The target is an SH3 domain-containing protein from Lentibacter algarum.

Target sequence: MRGTILPVTLILMLASSCGKLTTEHTSVVGTGPDELLKLRAGPGLGYRVTLGLPEGTMLNRLDCVTEIGWCRVSLEAAPQITGFVSADYLSAH

Starting nanobody, numbered sequentially along its chain: QLQLVESGGGLVQAGGSMRLSCAASRNISNMVVGWHRQAPGKQRELVAKIVRDYAAYADSVKGRFTISRDNTKNTVYLQMNSLKVEDTAVYYCAAKSRDDEETYWGQGTQVTVSS

Co-folded model of the target and the binder:
């Protein structure tokens, strides 16, 4: 019998639990209503401040250096704005 | 200078409870205060932290441990419930101000959880 075979090779890849981006949403905590978390050009108090972030500011956590307690973040409302903040003032989630 | 003194450690059976205290020599209400632990042969790990009204926990202790503070006594507490053998470690109190990269450490208190 002449068969027309459509080569439909569907490889069903089982999605693991990593369906989301590696970026983690977080927010500024613990500064209080009158103080700002400093967004800095580098990971440390010696780097220039580029922006002040009020408590509750939503951020994307891009990368963290656990040994020194600093994270590279972007603003959720303006993702082109990036910098470093002390991880001590980021929410767990 | 800041001095931190931990107390409240000891021997406890698995499933038991214990409260650790970290007494500070001066006001620490505006500092980041954390509890860390180091089990034999392991790296020191953050267990819980408190900064103003925000508290956060390591996944391994969520729902079992509670950090709190009493600003009138310059003291931070770690309430540990449903203790497991793997919670056995030396527990350290640490404090860090916003304007200083130096972390002040206590000498530690031993917690031993027996089965």
């Amino acid at each position: 019998m002449r068969g027309t075979i459509l080569p439909v090779t569907l490889i069903l890849m089982l999605a693991s639990s990593c369906g989301k981006l590696t970026t983690e949403h977080t927010s500024v905590v613990g500064t209080g209503p009158d103080e700002l978390l400093k967004l800095r050009a580098g990971p440390g108090l010696g780097y220039r401040v580029t922006l002040g972030l009020p408590e509750g500011t939503m951020l994307n956590r891009l990368d963290c250096v656990t040994e020194i307690g600093w994270c590279r973040v972007s603003l959720e409302a303006a993702p082109q704005i990036t910098g470093f903040v002390s991880a001590d003032y980021l929410s767990a989630h | 200078q800041l001095q931190l003194v931990e107390s409240g450690g000891g021997l406890v059976q698995a499933g038991g409870s214990m409260r650790l205290s970290c007494a500070a020599s001066r006001n620490i209400s505006n500092m980041v205060v954390g509890w860390h632990r180091q089990a034999p042969g392991k790296q020191r790990e953050l267990v819980a932290k408190i900064v103003r009204d925000y508290a956060a926990y390591a996944d391994s202790v969520k729902g079992r441990f509670t950090i709190s503070r009493d600003n009138t006594k310059n003291t931070v507490y770690l309430q540990m419930n449903s203790l497991k053998v793997e919670d056995t470690a030396v527990y350290y109190c640490a404090a860090k101000s916003r304007d200083d990269e130096e972390t002040y450490w206590g000498q530690g208190t031993q917690v031993t959880v027996s089965s």

All structures and binding changes described here are computed predictions, not laboratory measurements.

The first mutant of the binder carries R to K at position 52 and R to L at position 98. It scores below the starting design, which remains the template, the best design so far. In the template, R52 in CDR2 lies against target G30, T31 and G32. R98 in CDR3 forms a salt bridge with target E35, hydrogen-bonds to the L36 backbone and rests on Y89, though it sits near the like-charged K38. The mutant cannot be placed reliably on the target, and neither replacement can be blamed alone.

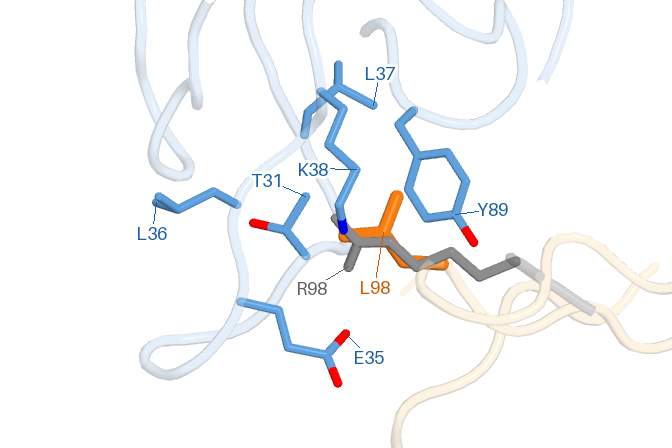
R to L at position 98, with the old side chain gray, the new one orange and target residues, including E35, K38 and Y89, blue. The close-ups each come from a single predicted structure, whose polar contacts are dashed; only those that persist from model to model count as bonds in the text.

With R to Y at position 98 alone, the nanobody is a poorer predicted binder. Its placement is uncertain, but a plausible reading is that a rigid, neutral ring gives up the salt bridge to target E35 without supplying suitable hydrogen bonds in return.

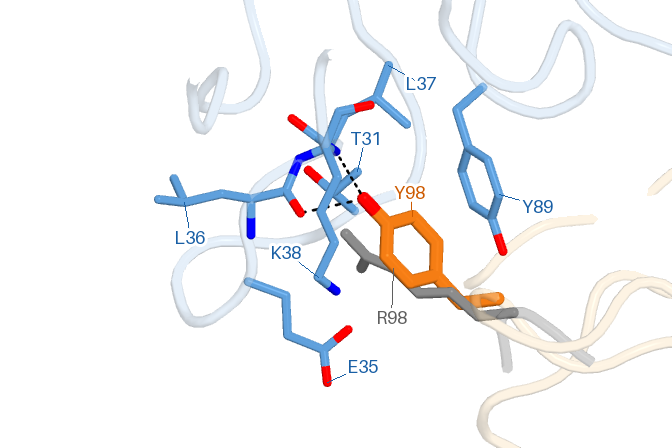
R to Y at position 98, beside target E35, L36, K38 and Y89.

The next mutant combines A to T at position 55 with S to A at position 97. It comes out ahead in the prediction and becomes the template. Position 55 has no stable target contact before or after, and A97 only gains a graze with target Y89, so direct contacts do not explain the improvement. The binder shifts, however: its K96 gains contacts with target S86 and Y89, and its D99 meets target L37. Meanwhile, its V51 and R98 leave target Y89, and its E101 loses a hydrogen bond to target L45.

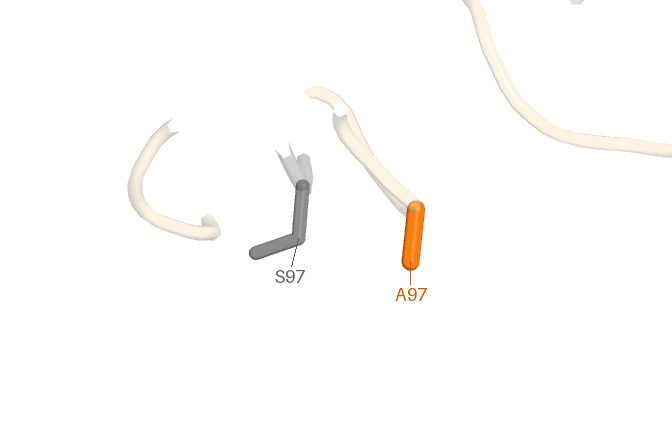
S to A at position 97, with no target residue near enough to draw.

D to E at position 100 scores about level with the template, so D stays. Aspartate forms a salt bridge with target K38, whereas the longer glutamate only brushes target L45. Elsewhere, binder K49 and K96 lose hydrogen bonds while V51, R52 and R98 gain packing, and these changes may cancel.

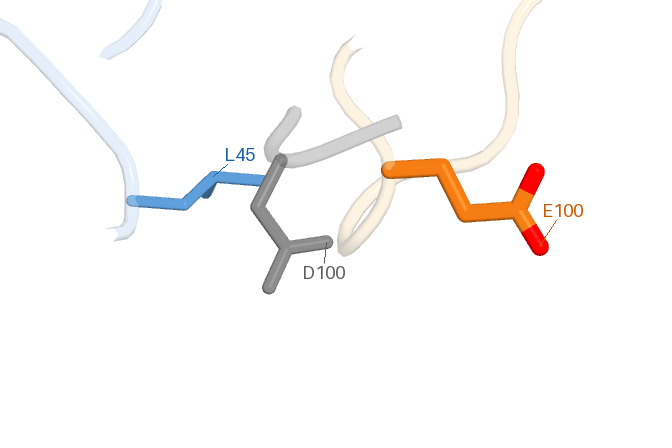
D to E at position 100 near target L45, with the old binder laid onto the new pose.

A mutant with R to T at position 52 and A to L at position 97 comes out behind in the prediction. The template's R52 hydrogen-bonds to the backbone of target G30 and lies along G30 and G32. No dependable structure emerges for the mutant. Threonine may be too short to reach that loop, or leucine may crowd target Y89.

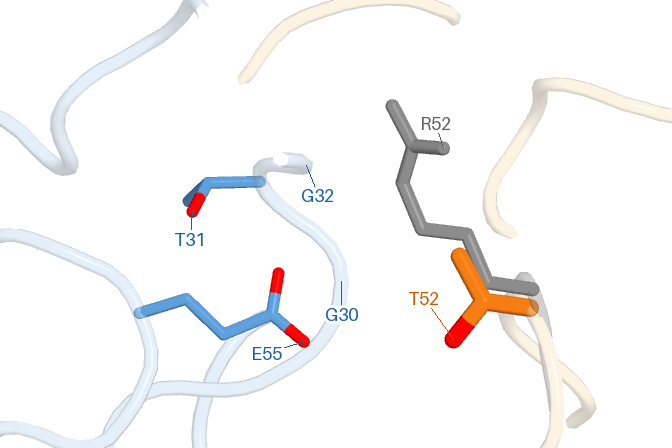
R to T at position 52, with target G30, T31, G32 and E55.

R to Q at position 98 gives a better predicted binder, which becomes the template. Arginine's contact at this stage is its salt bridge with target E35. Glutamine hydrogen-bonds to E35 and to the backbone of target L36 and K38, nestles against L37 and Y89, and bonds to Y89 through its own main chain. Its amide both donates and accepts hydrogen bonds and brings no positive charge near K38, which probably suits this site. The binder shifts again, with V51 and R52 gaining contacts as K49 and K96 lose hydrogen bonds.

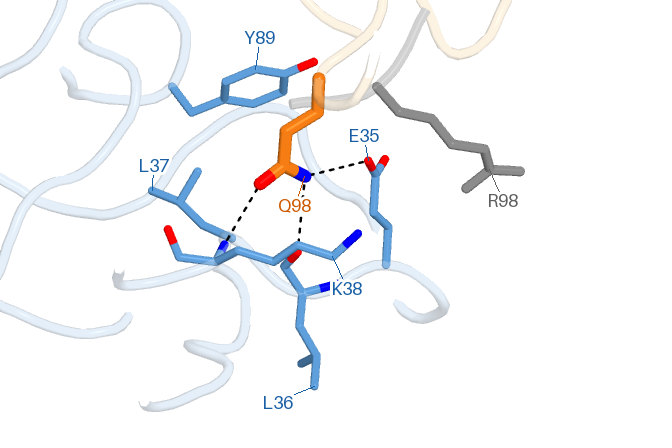
R to Q at position 98, among target E35, L36, L37, K38 and Y89.

V to R at position 32, together with Y to V at position 54, scores far below the template. Binder V32 sits against target D88 and Y89, while binder Y54 covers target V29 and S91 and hydrogen-bonds to the A92 backbone. The mutant's binding mode is unresolved. Arginine may be too bulky for the first site despite the nearby acid, and valine lacks tyrosine's reach and hydroxyl at the second.

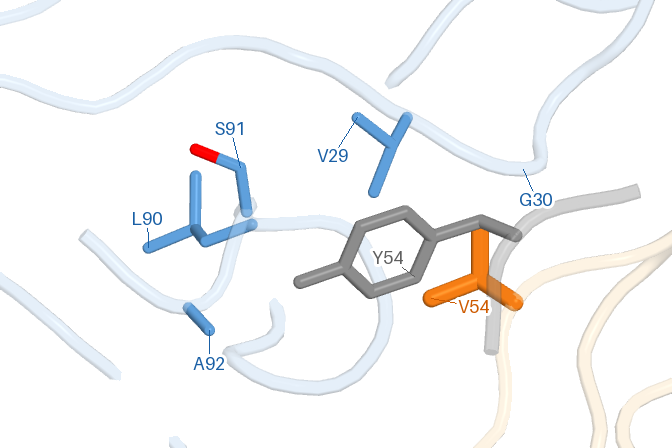
Y to V at position 54, near target V29, S91 and A92.

Pairing R to S at position 52 with D to F at position 100 makes a much poorer predicted binder, with no trustworthy placement. By now binder R52 hydrogen-bonds to the backbone of target G30 and T31 and pairs with E35, whereas binder D100 merely skims target L45. Losing the arginine's network seems the likelier cause, although the phenylalanine is not tested separately.

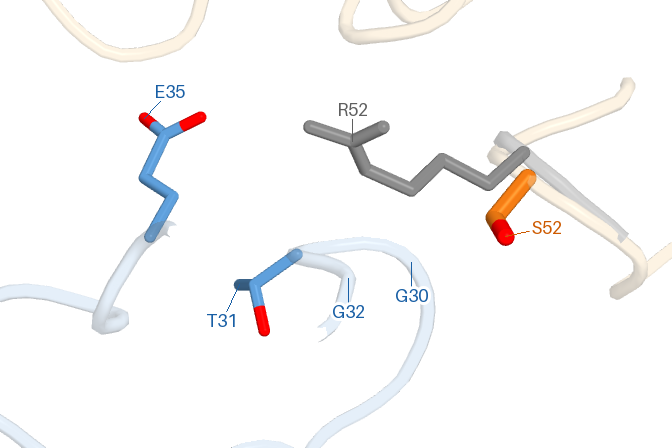
R to S at position 52, beside target G30, T31, G32 and E35.

The mutant with Q to L at position 98 and D to E at position 99 falls far behind in the prediction. Its contacts cannot be read reliably, but leucine has no way to reproduce glutamine's side-chain hydrogen bonds. The template's D99 forms salt bridges with target K38 and R40, and glutamate, though equally charged, may overshoot that geometry.

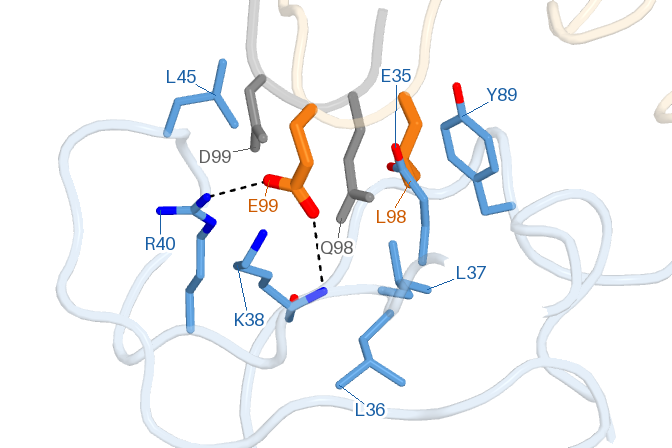
Q to L at position 98 and D to E at position 99, with target E35, K38, R40 and Y89.

With V to N at position 32 and E to V at position 101, the design scores well below the template. Binder N32 gains a hydrogen bond to target D88 but loses valine's contact with Y89, while position 101 rests on target L45 either way. The new bond may be poor compensation for nonpolar packing against the ring, though the change at 101 could also contribute.

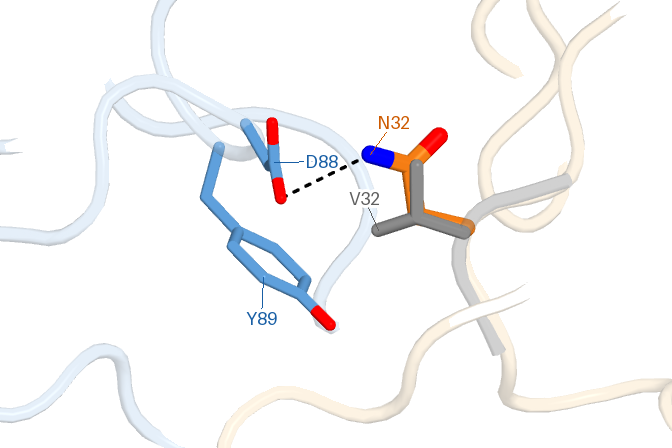
V to N at position 32, next to target D88 and Y89.

Next come N to K at position 30 and E to P at position 101. This mutant scores above the template and takes its place. Where binder N30 in CDR1 only grazes target E35 and Y89, K30 forms a salt bridge with target D34. P101 keeps the contact with target L45 and may stiffen CDR3, and binder K96 regains a salt bridge with target D88. Better charge pairing is a reasonable explanation, but the credit belongs to the two replacements jointly.

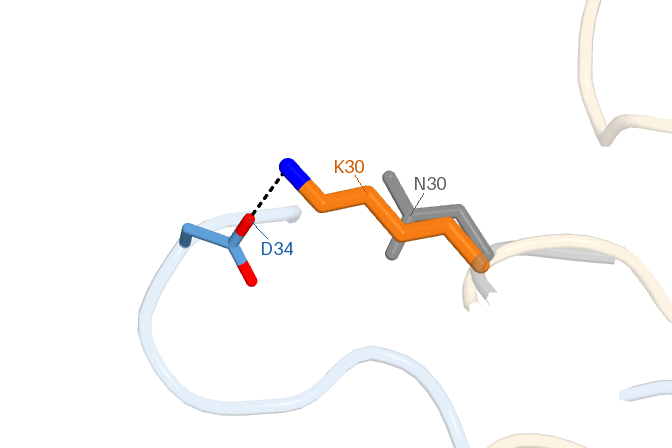
N to K at position 30, with target D34.

V to I at position 51 leaves predicted binding essentially unchanged and is not kept. Both side chains lie against target G30 and Y89, so the extra carbon finds no new partner. The salt bridge between binder K96 and target D88 disappears without an evident net cost.

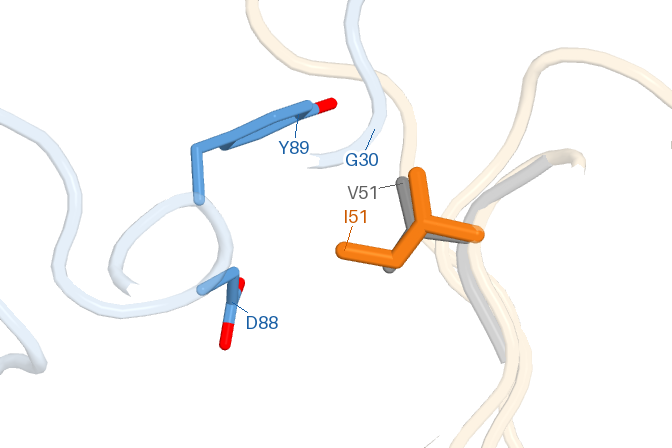
V to I at position 51, near target G30, D88 and Y89.

A to S at position 97, a return to the starting residue, roughly ties with the template in the prediction, and alanine stays. Either residue makes only glancing contact with target Y89, which suggests that the hydroxyl matters little here.

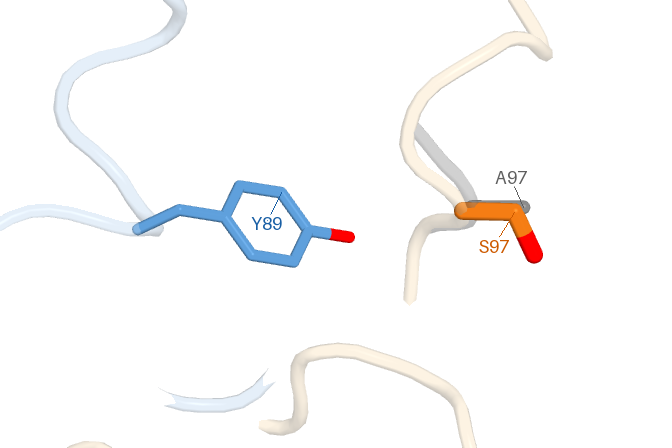
A to S at position 97, beside target Y89.

Combining K to R at position 96 with D to Y at position 99 yields a far poorer predicted binder. R96 stays positive but loses the salt bridge to target D88, only brushing D88 and Y89. Y99 trades the salt bridges to target K38 and R40 for a hydrogen bond to K38, and binder Q98 loses its bond to target E35. The loss of charge pairing on both sides of Q98 probably explains the drop.

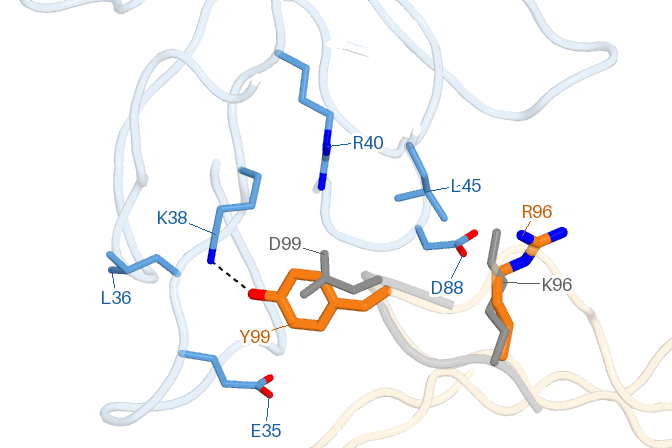
D to Y at position 99 and K to R at position 96, with target E35, K38, R40 and D88.

A to S at position 97 with Q to P at position 98 comes out far behind in the prediction, and no credible complex emerges. Since the serine alone is neutral in this template, proline is the likely cause. It has neither glutamine's amide, which bonds to target E35, L36 and K38, nor a backbone NH, and it may also bend the loop.

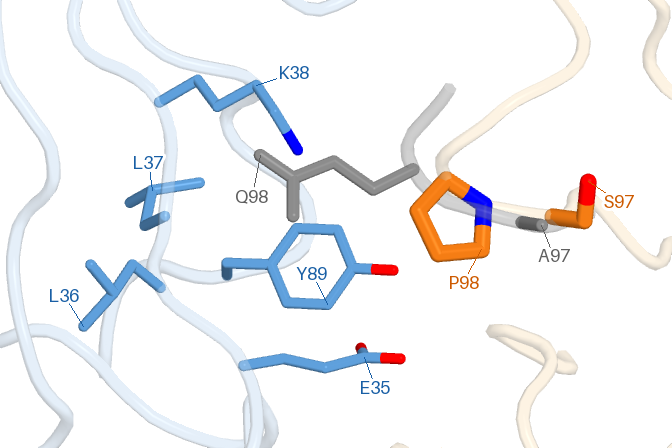
Q to P at position 98 and A to S at position 97, with target E35, L36, K38 and Y89.

Y to S at position 54 scores below the template. Serine still touches target V29 but loses the packing against S91 and the hydrogen bond to the A92 backbone. A hydroxyl is apparently not enough without the ring that positions it and covers the surface.

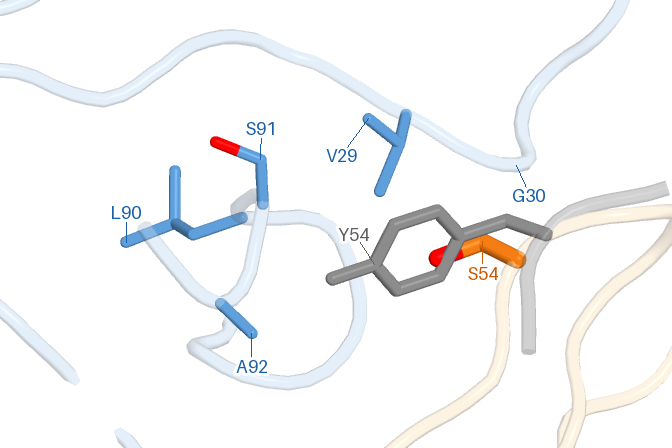
Y to S at position 54, near target V29, S91 and A92.

The best design overall carries N to K at position 30, A to T at position 55, S to A at position 97, R to Q at position 98 and E to P at position 101. It is a far better predicted binder than the starting nanobody, with moderate confidence in its modelled interface.

Final sequence: QLQLVESGGGLVQAGGSMRLSCAASRNISKMVVGWHRQAPGKQRELVAKIVRDYTAYADSVKGRFTISRDNTKNTVYLQMNSLKVEDTAVYYCAAKAQDDPETYWGQGTQVTVSS

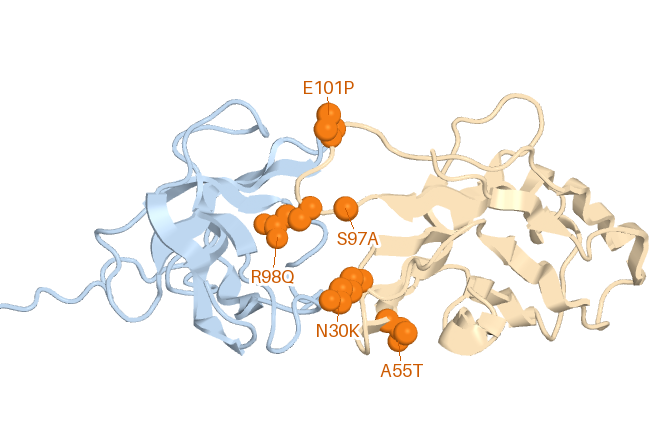
The whole final complex, with the target pale blue, the binder pale orange and the side chains that differ from the start as orange spheres.

Against this target, the predictions favor a neutral amide at binder position 98, where glutamine bonds to target E35 and the L36 and K38 backbone while lying against L37 and Y89. Arginine does less well there, and tyrosine and probably proline are to be avoided. Leucine appears only in double mutants that score lower.

Around that center, the favored design matches the target's charges locally. Binder K30 and R52 face the acidic D34 and E35 region of the target, with R52 also bonding to the G30 and T31 backbone. Binder D99 faces target K38 and R40, and binder K96 faces target D88, although that bridge can be lost at little predicted cost. Mutants that include charge-preserving replacements at 52, 96 or 99 score lower, so length and shape may matter too, but each carries a second replacement.

For packing, the predictions favor valine at binder position 32 and valine or isoleucine at 51, both against target Y89, and tyrosine at 54 across target V29 and S91. Position 97 accepts alanine or serine, and proline at 101 fits against target L45. They argue against shrinking Y54 and, less certainly, against shortening R52 or placing a polar or charged residue at 32.